Designing a minibinder against a KANL3/Tex30 hydrolase-like protein

The target is the KANL3/Tex30 alpha/beta hydrolase-like domain-containing protein from Acanthomorphata.

Target sequence: METFEEEAVKVPFGAKSLDAALCVPAAVTDAHTAVILTHGAGGDMNFSQLVSLAHQLASHGFLCLRFTCKGLNLAYRLKAYTAVWVYLKSLQRFTVKRIFFGGRSMGCRAAAALARRLSEESEAAVEGVICLSFPLHPPGQTHAHRQRSEDLRALPARMRVLFVSGTEDDMCDRVHFDTTVKEMKAQVEILWLRGGSHGLKVKGRSEVSVMEEVNLKVISWIRNQAAQAP

Starting binder, the first template: MEKYFKLKARLFRRGDLDLDEIAHLLQTILDNFDLTPEERKAVTDAKRLVYNAGDKNEKAKQAVEKILDRLAKKEQ

Predicted starting complex, target first:
């Protein structure tokens, strides 16, 4: 028995459209929780880790909408993320009550930026942000953490943030990450993947094994369960 | 008004896609090859350069976008 259905969709974006995929849980007639996800540098919405998470979210009853927006321009990615959020809100098939934004690397920077913008306009627009390998600074340039964490530090106290990061991530120095978390008002939870790189690659572990750990953490965190457990 | 919209569209046509894919390739190399310390440093240095180039490109595009917005407003 299939636990979800996946639909290819096009999201209006100015004179063009964004490629997206909507994963709809099969077991519910009206999904109440939605997660928007996007990829990091390079690739597209079909990056294996993103697909793995999206499918697991849908199989656990969460509506998941993932999309492609290429490039290293954060402002452009924010515009794209906004368009996808507007699209989600326009879907009359669903009565979405809880919305989470997320992504991998630069994708989660865009997610945090939109969450910040919306929290300034409406207190109830988004419940939390999922950051897979948040890129706090370029390799060896840890001083950049102040600028790159601005959106995170501006998130209000009611916002929930989950970080999933590798301990060997050359774009996420532990000392500067800890400083950033201390300055955040949001409710922060962290999963550190021992030995994990920026790509969430752990020497000696399969991608499947790593993603099983990551997906379980994200799902329980959304349900407010294993959020208390590392 | 239309001319400013067309000029803004040119800012986002392409340009940073090569940097995006280079960043991805460099991470693939770090994750999937056994590198000597010298090789790892070379890849990490290149990764830093790519992200720095991306940041500078974005700043330049933002500056042009602000100028175009101001010029469009003056014609209203």
């Amino acid at each position: 028995m299939e636990t979800f259905e996946e639909e290819a969709v096009k999201v209006p974006f100015g004179a063009k459209s964004l490629d997206a995929a909507l994963c709809v849980p099969a077991a519910v007639t009206d999904a109440h929780t939605a997660v928007i996800l996007t990829h990091g540098a390079g690739g597209d919405m079909n990056f294996s880790q993103l697909v793995s998470l999206a499918h697991q979210l849908a199989s656990h009853g969460f509506l998941c909408l993932r999309f492609t927006c290429k490039g290293l321009n954060l402002a452009y990615r924010l515009k794209a993320y906004t368009a996808v959020w507007v699209y989600l809100k326009s879907l009359q098939r669903f009565t979405v009550k809880r919305i989470f934004f997320g992504g991998r690397s630069m994708g989660c920077r865009a997610a945090a930026a939109l969450a910040r913008r919306l929290s300034e306009e409406s207190e109830a627009a988004v419940e939390g942000v999922i950051c897979l390998s948040f890129p706090l600074h370029p390799p060896g340039q840890t001083h950049a953490h102040r600028q790159r964490s601005e959106d995170l530090r501006a998130l209000p106290a009611r916002m929930r943030v989950l970080f999933v990061s590798g301990t060997e991530d050359d774009m996420c120095d532990r000392v500067h990450f800890d400083t950033t978390v201390k300055e955040m008002k949001a409710q922060v939870e962290i999963l550190w993947l021992r030995g994990g790189s920026h790509g969430l690659k752990v020497k000696g572990r399969s991608e499947v094994s790593v993603m099983e750990e990551v997906n379980l953490k994200v799902i329980s965190w959304i349900r407010n369960q294993a959020a208390q457990a590392p | 008004m239309e001319k400013y919209f067309k000029l803004k569209a040119r800012l986002f046509r392409r340009g940073d896609l090569d940097l995006d894919e280079i960043a991805h390739l460099l991470q693939t190399i770090l994750d999937n090859f056994d590198l000597t310390p010298e090789e790892r440093k070379a890849v990490t240095d290149a990764k830093r350069l790519v992200y720095n180039a991306g940041d500078k490109n974005e700043k330049a595009k933002q500056a042009v976008e602000k100028i175009l917005d101001r010029l469009a407003k003056k014609e209203q």

All structures and binding outcomes here are computational predictions, and none has been measured.

1. Would the D16S candidate bind the target better or worse than the template? Neither; predicted binding is about the same. Binder position 16, in helix 1, makes no consistent target contact as aspartate or as serine, which probably explains why removing the charge matters so little. The template keeps D16.

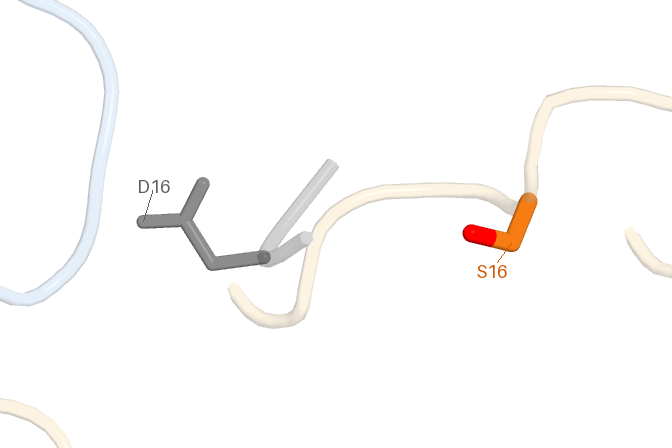
D16S, with the old side chain in gray overlaid on the new in orange; target residues, blue in close-ups, are too distant to be drawn here. In every panel, a dashed line is a polar contact in that particular model; the text counts only contacts that most of the models share.

2. Does Y51I weaken or strengthen the binder's grip? It weakens the predicted grip greatly and is dropped. Binder Y51, in helix 2, rests against target L72 and M171, whereas the isoleucine candidate has no reliable bound arrangement. A shorter, branched side chain may be unable to span those hydrophobic residues as the ring does.

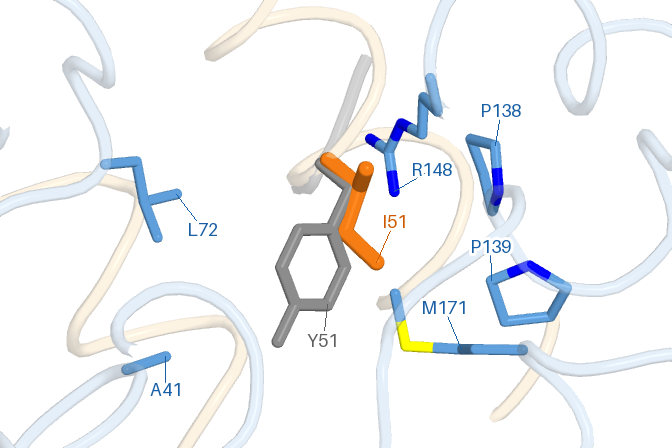
Y51I overlaid on the template's pose, near target L72, P138, P139 and M171.

3. True or false: the K47F candidate binds less tightly than the template. True, it is predicted to bind far less tightly. Binder K47, in helix 2, lies against target P139 and M171 and forms a salt bridge with target D170. Phenylalanine cannot pair with that acid, which may be why the binder's placement becomes uncertain. Lysine stays.

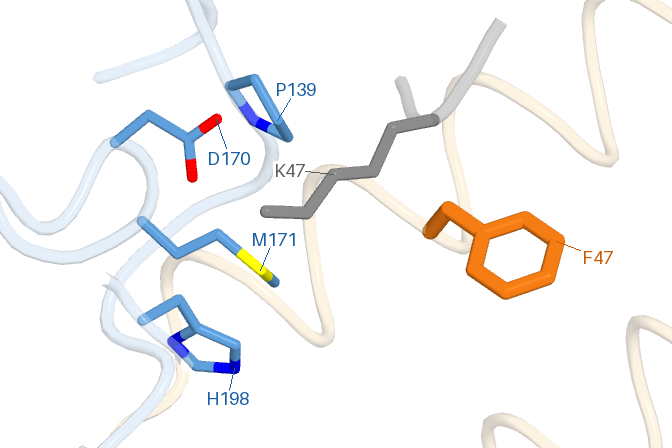
K47F overlaid on the template's pose, near target P139, D170 and M171.

4. Would the E58H candidate bind the target better or worse than the template? Worse, by prediction, so binder E58 remains. This helix 2 glutamate touches target N73 and L74 and hydrogen-bonds to the backbone of L74 and A75. Histidine touches L74 and A75 but keeps only the A75 bond, suggesting that a carboxylate better suits the start of this target helix. Elsewhere, binder D55 gains a salt bridge with target R109, while binder E21 loses its bond to target G43.

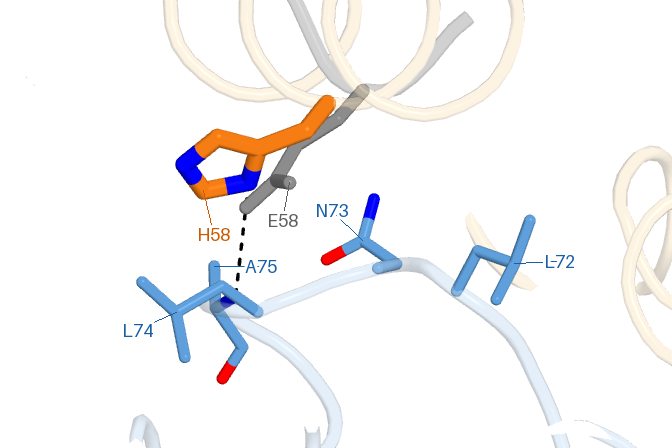
E58H beside target L72, N73, L74 and A75.

5. Does Q27Y loosen or tighten the binder's hold? It loosens the modelled hold sharply and is set aside. Binder Q27, in helix 1, sits against target H198. With tyrosine, no dependable complex emerges, perhaps because the large ring fits poorly where a slim amide sat.

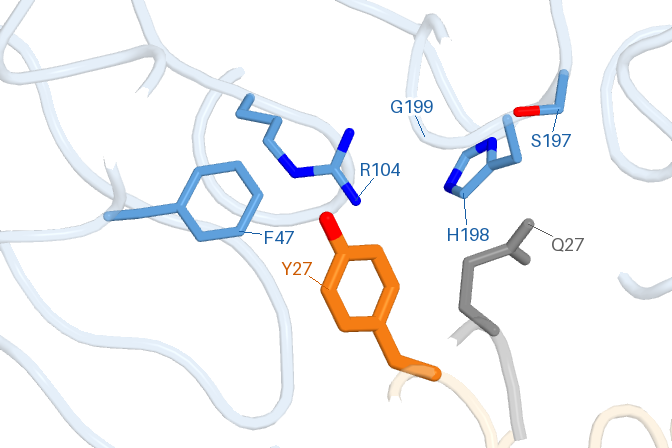
Q27Y with target F47, S197, H198 and G199.

6. True or false: K47I weakens binding relative to the template. True, and the computed loss is large, so it is not kept. The candidate cannot be placed reliably on the target. Isoleucine offers hydrocarbon for target P139 and M171 but no charge for D170, so hydrophobicity alone seems insufficient here.

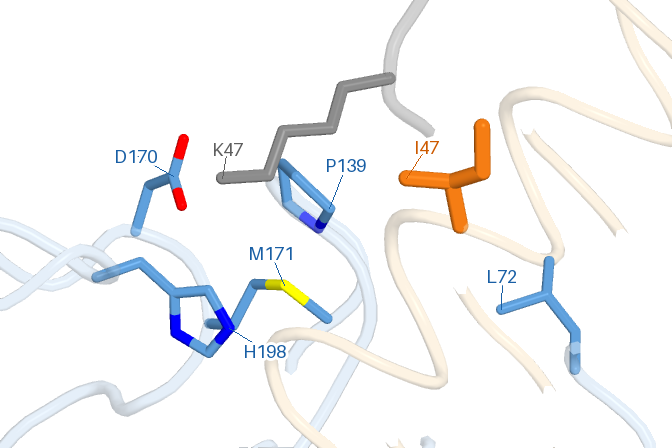
K47I overlaid on the template's pose, near target P139, D170 and M171.

7. Would the Q27P candidate bind better or worse than the template? Far worse, the prediction says, and Q27 stays. Glutamine's contact with target H198 gives way to an uncertain placement of the whole binder. Proline lacks the backbone hydrogen that helices use for bonding, so it may distort helix 1.

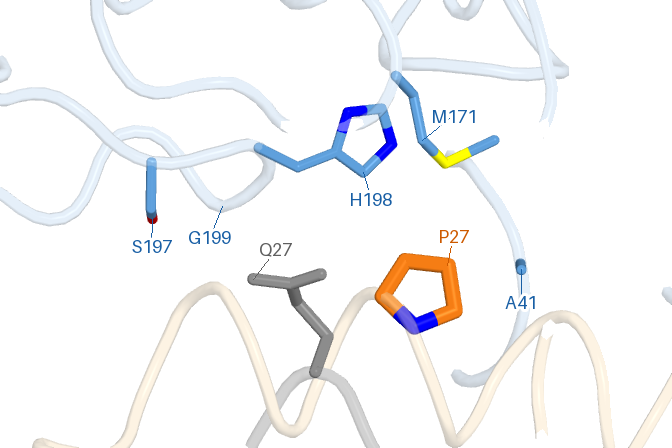
Q27P overlaid on the template's pose, near target S197, H198 and G199.

8. Does D20A weaken or strengthen the grip? It strengthens the predicted grip, and this candidate becomes the template. Binder D20, in helix 1, nestles among target A41, G42, G71 and L72, hydrogen-bonding to both glycine backbones. Alanine still touches A41, G71 and L72 and bonds to G42 through its own backbone, though binder Y51 loses contact with target L72. Burying a charge between these loops may have cost more than aspartate's bonds repaid.

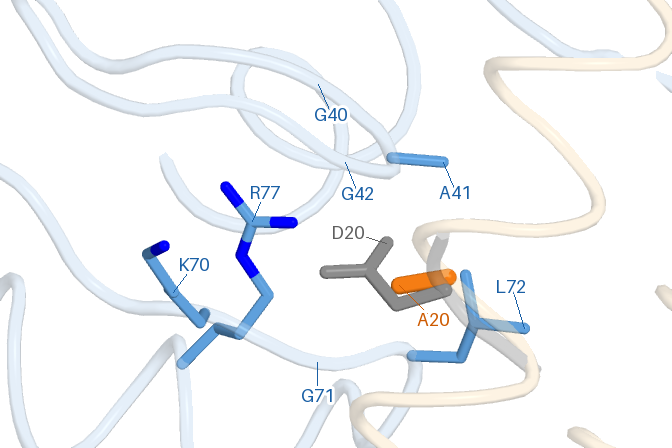
D20A among target A41, G42, G71 and L72.

9. True or false: the K47R candidate binds less tightly than the template. True, predicted binding falls steeply, and lysine is retained. Arginine preserves the salt bridge with target D170 and the contact with P139, but not the one with M171. Binder E21 and T44 also stop packing against target G42 and P139, respectively. Lysine's shape apparently matters along with its charge.

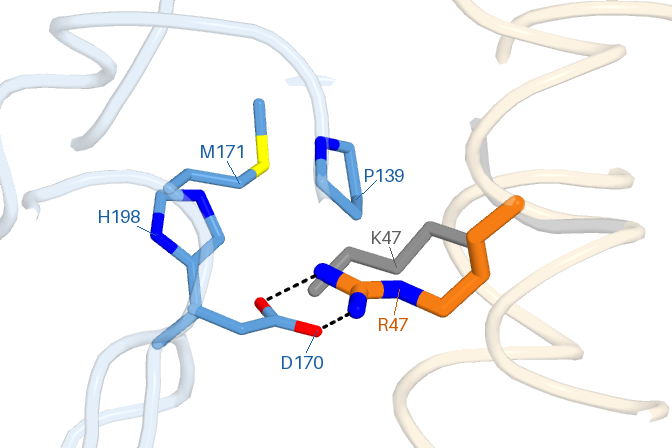
K47R with target P139, D170, M171 and H198.

10. With the substitution L17I, would the candidate bind better or worse than the template? Better, by prediction, so L17I joins D20A in the template. Both side chains touch target K70 from helix 1, so that contact does not explain the gain. Elsewhere, binder R14 picks up target Y76 and a hydrogen bond to the K70 backbone, and binder Y51 regains target L72. Isoleucine's different branching may subtly reseat the helix.

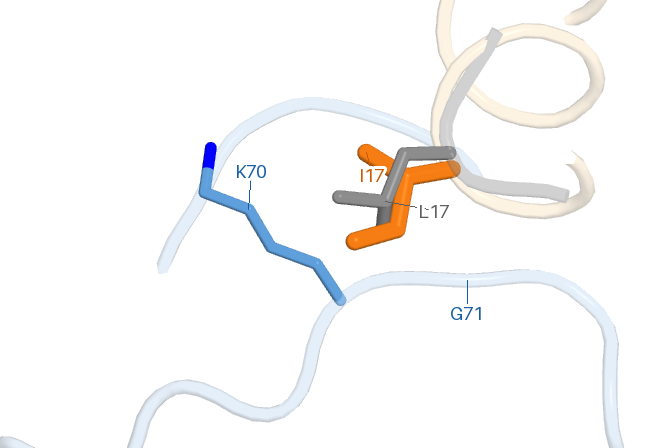
L17I beside target K70 and G71.

11. With I17 in the binder, does K47R loosen or tighten its hold? It again loosens the modelled hold greatly and is discarded. Arginine keeps target D170 and P139 but misses M171, and the newly gained contacts of binder R14 and Y51 disappear. The repeat suggests that arginine's broad tip suits this site poorly.

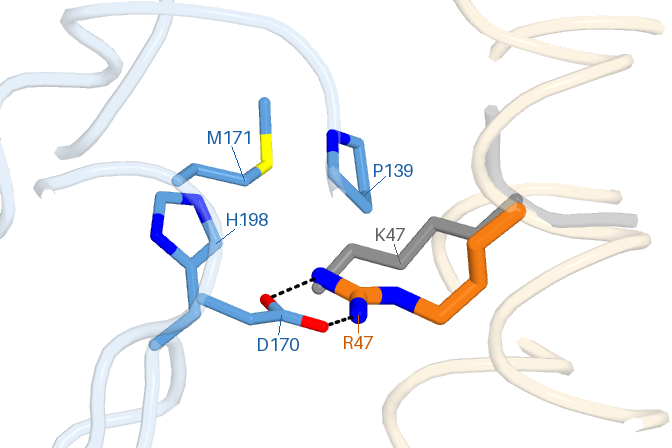
K47R in the I17 binder, with target P139, D170, M171 and H198.

12. True or false: Q27H weakens binding relative to the template. True, by a wide predicted margin, so glutamine stays. Histidine still touches target H198, while binder Y51 trades target L72 for P138. These modest changes do not readily explain so large a loss.

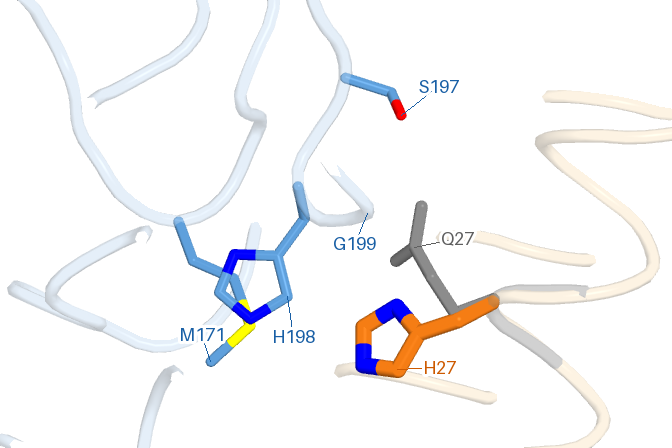
Q27H near target M171, S197, H198 and G199.

13. Would the Y51S candidate bind better or worse than the template? It is expected to bind far worse and is not carried forward. No trustworthy bound structure emerges, and serine is probably too small and polar to cover target L72 and M171. Together with Y51I, this suggests that neither a hydroxyl nor a smaller hydrophobic group can stand in for tyrosine.

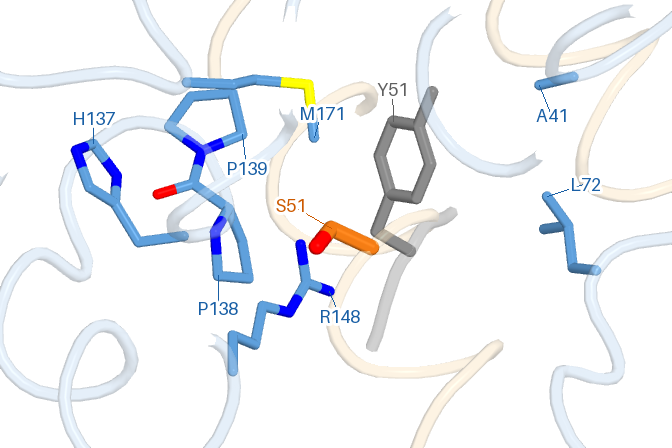
Y51S overlaid on the template's pose, near target L72, P138, P139 and M171.

14. Does K61D weaken or strengthen the grip? It strengthens the computed grip and enters the template alongside L17I+D20A. Binder K61, in helix 2, only grazes target N73, whereas aspartate hydrogen-bonds to it, plausibly because that spot suits a short acceptor. Binder R13 also takes over from R14 at target K70 and Y76, and binder D16 now meets target L72, so the benefit may extend beyond the new bond.

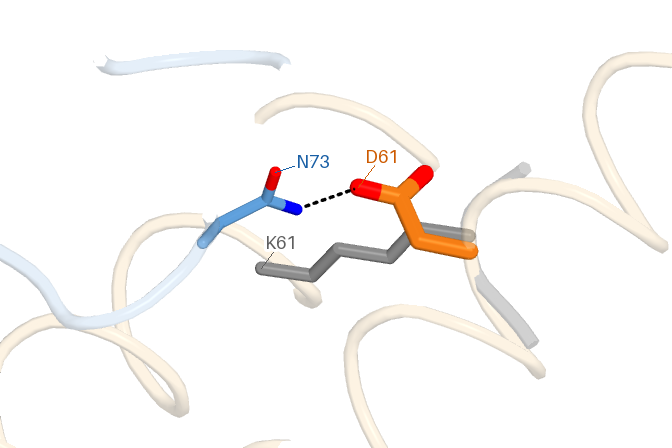
K61D beside target N73.

15. True or false: the E21D candidate binds less tightly than the template. True, far less tightly in the prediction, so E21 is kept. From helix 1, glutamate touches target G42, bonds to the G43 backbone and forms a salt bridge with K70. Aspartate sustains none of this, presumably because it is one carbon shorter. Binder R13 and D16 also lose some contacts, and a new salt bridge from binder E65 to target K79 does not compensate.

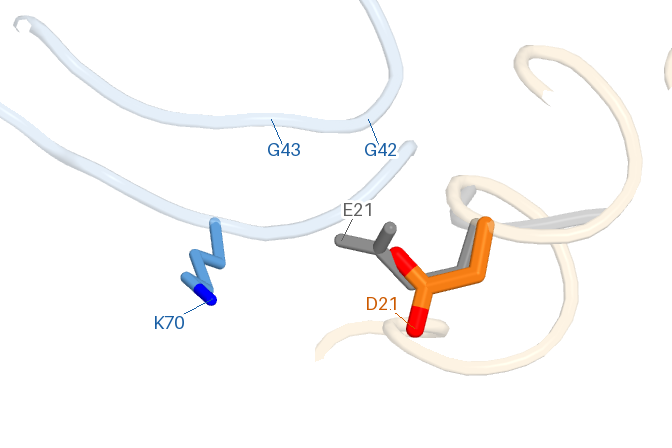
E21D with target G42, G43 and K70.

16. Would the A20L candidate bind the target better or worse than the template? Much worse, as modelled, and alanine remains. Leucine adds packing against target G42 and K70, but the backbone hydrogen bond to G42 goes, as does binder E21's packing on that glycine. The extra bulk probably keeps helix 1 from settling against the target's loops.

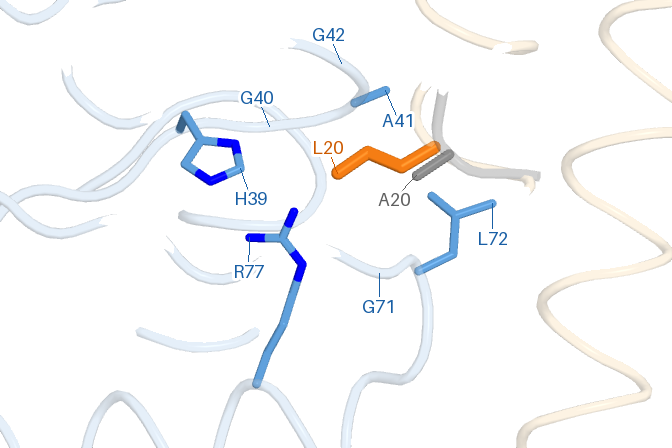
A20L among target A41, G42, G71 and L72.

17. Does A20D loosen or tighten the binder's hold? It loosens the predicted hold greatly, leaving the template unchanged. Aspartate keeps the backbone bond to target G42 and restores its own bonds to G42 and G71. However, binder R13 loses target K70 and Y76, and binder D16 loses a bond to the target N73 backbone. Extra hydrogen bonds again seem unable to pay for a buried charge.

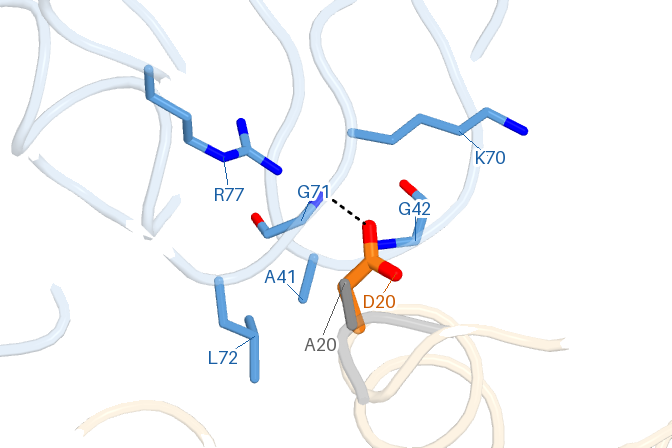
A20D among target A41, G42, K70, G71 and L72.

18. True or false: R48E weakens binding relative to the template. True, the predicted loss is large, and R48 stays. This helix 2 arginine lies against target P139 and Q141, while the glutamate candidate finds no convincing position on the target. Arginine has no salt bridge with the target to lose, so the cause could be reduced packing, reversed charge or both.

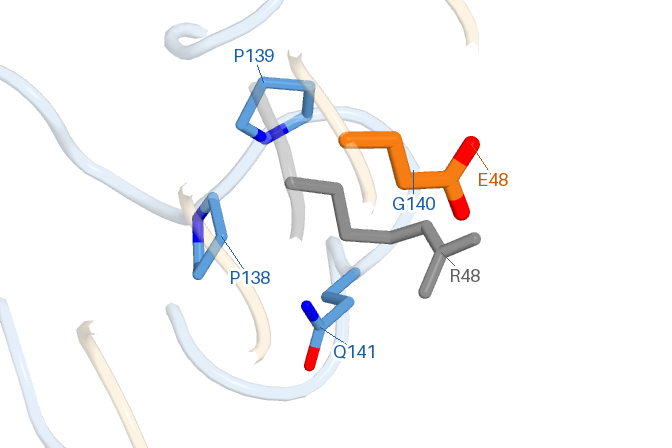
R48E overlaid on the template's pose, near target P138, P139, G140 and Q141.

The best design carries L17I+D20A+K61D and is predicted to bind far better than the starting binder, in a confidently modelled complex.

Final sequence: MEKYFKLKARLFRRGDIDLAEIAHLLQTILDNFDLTPEERKAVTDAKRLVYNAGDKNEKADQAVEKILDRLAKKEQ

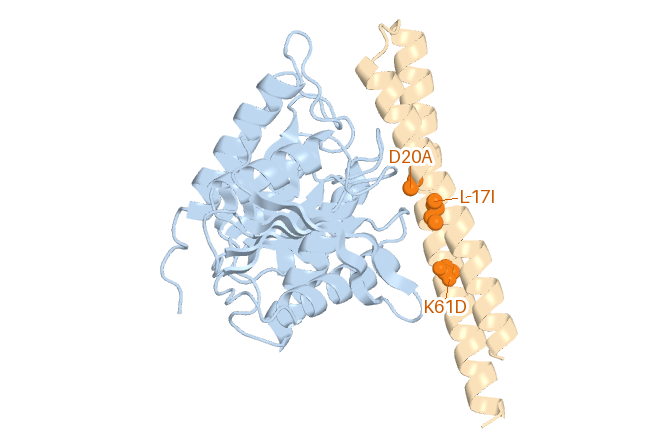
The final complex, with the target pale blue, the binder pale orange and the L17I+D20A+K61D side chains as orange spheres.

On binder helix 1, the predictions favor a small, uncharged alanine at 20, between the target loops bearing G42 and G71. They prefer isoleucine to leucine at 17, glutamate at 21 to reach target G43 and K70, and glutamine at 27 against target H198.

On helix 2, they favor lysine at 47 to meet both target D170 and M171, arginine at 48 along target P139 and Q141, and tyrosine at 51 across target L72 and M171. Glutamate at 58 and aspartate at 61 supply hydrogen bonds to the target stretch from N73 to A75. Binder R13, H24, D31, T44, N52 and D55 also make contacts but are untested, and D16 is tested only before it joins the interface.

The predictions argue against aspartate or bulk at binder position 20, a shorter acid at 21, aromatic rings or proline at 27, hydrophobic residues or arginine at 47, glutamate at 48, smaller side chains at 51 and histidine at 58. At 21 and 47, keeping the charge is not enough: length and shape appear to matter too.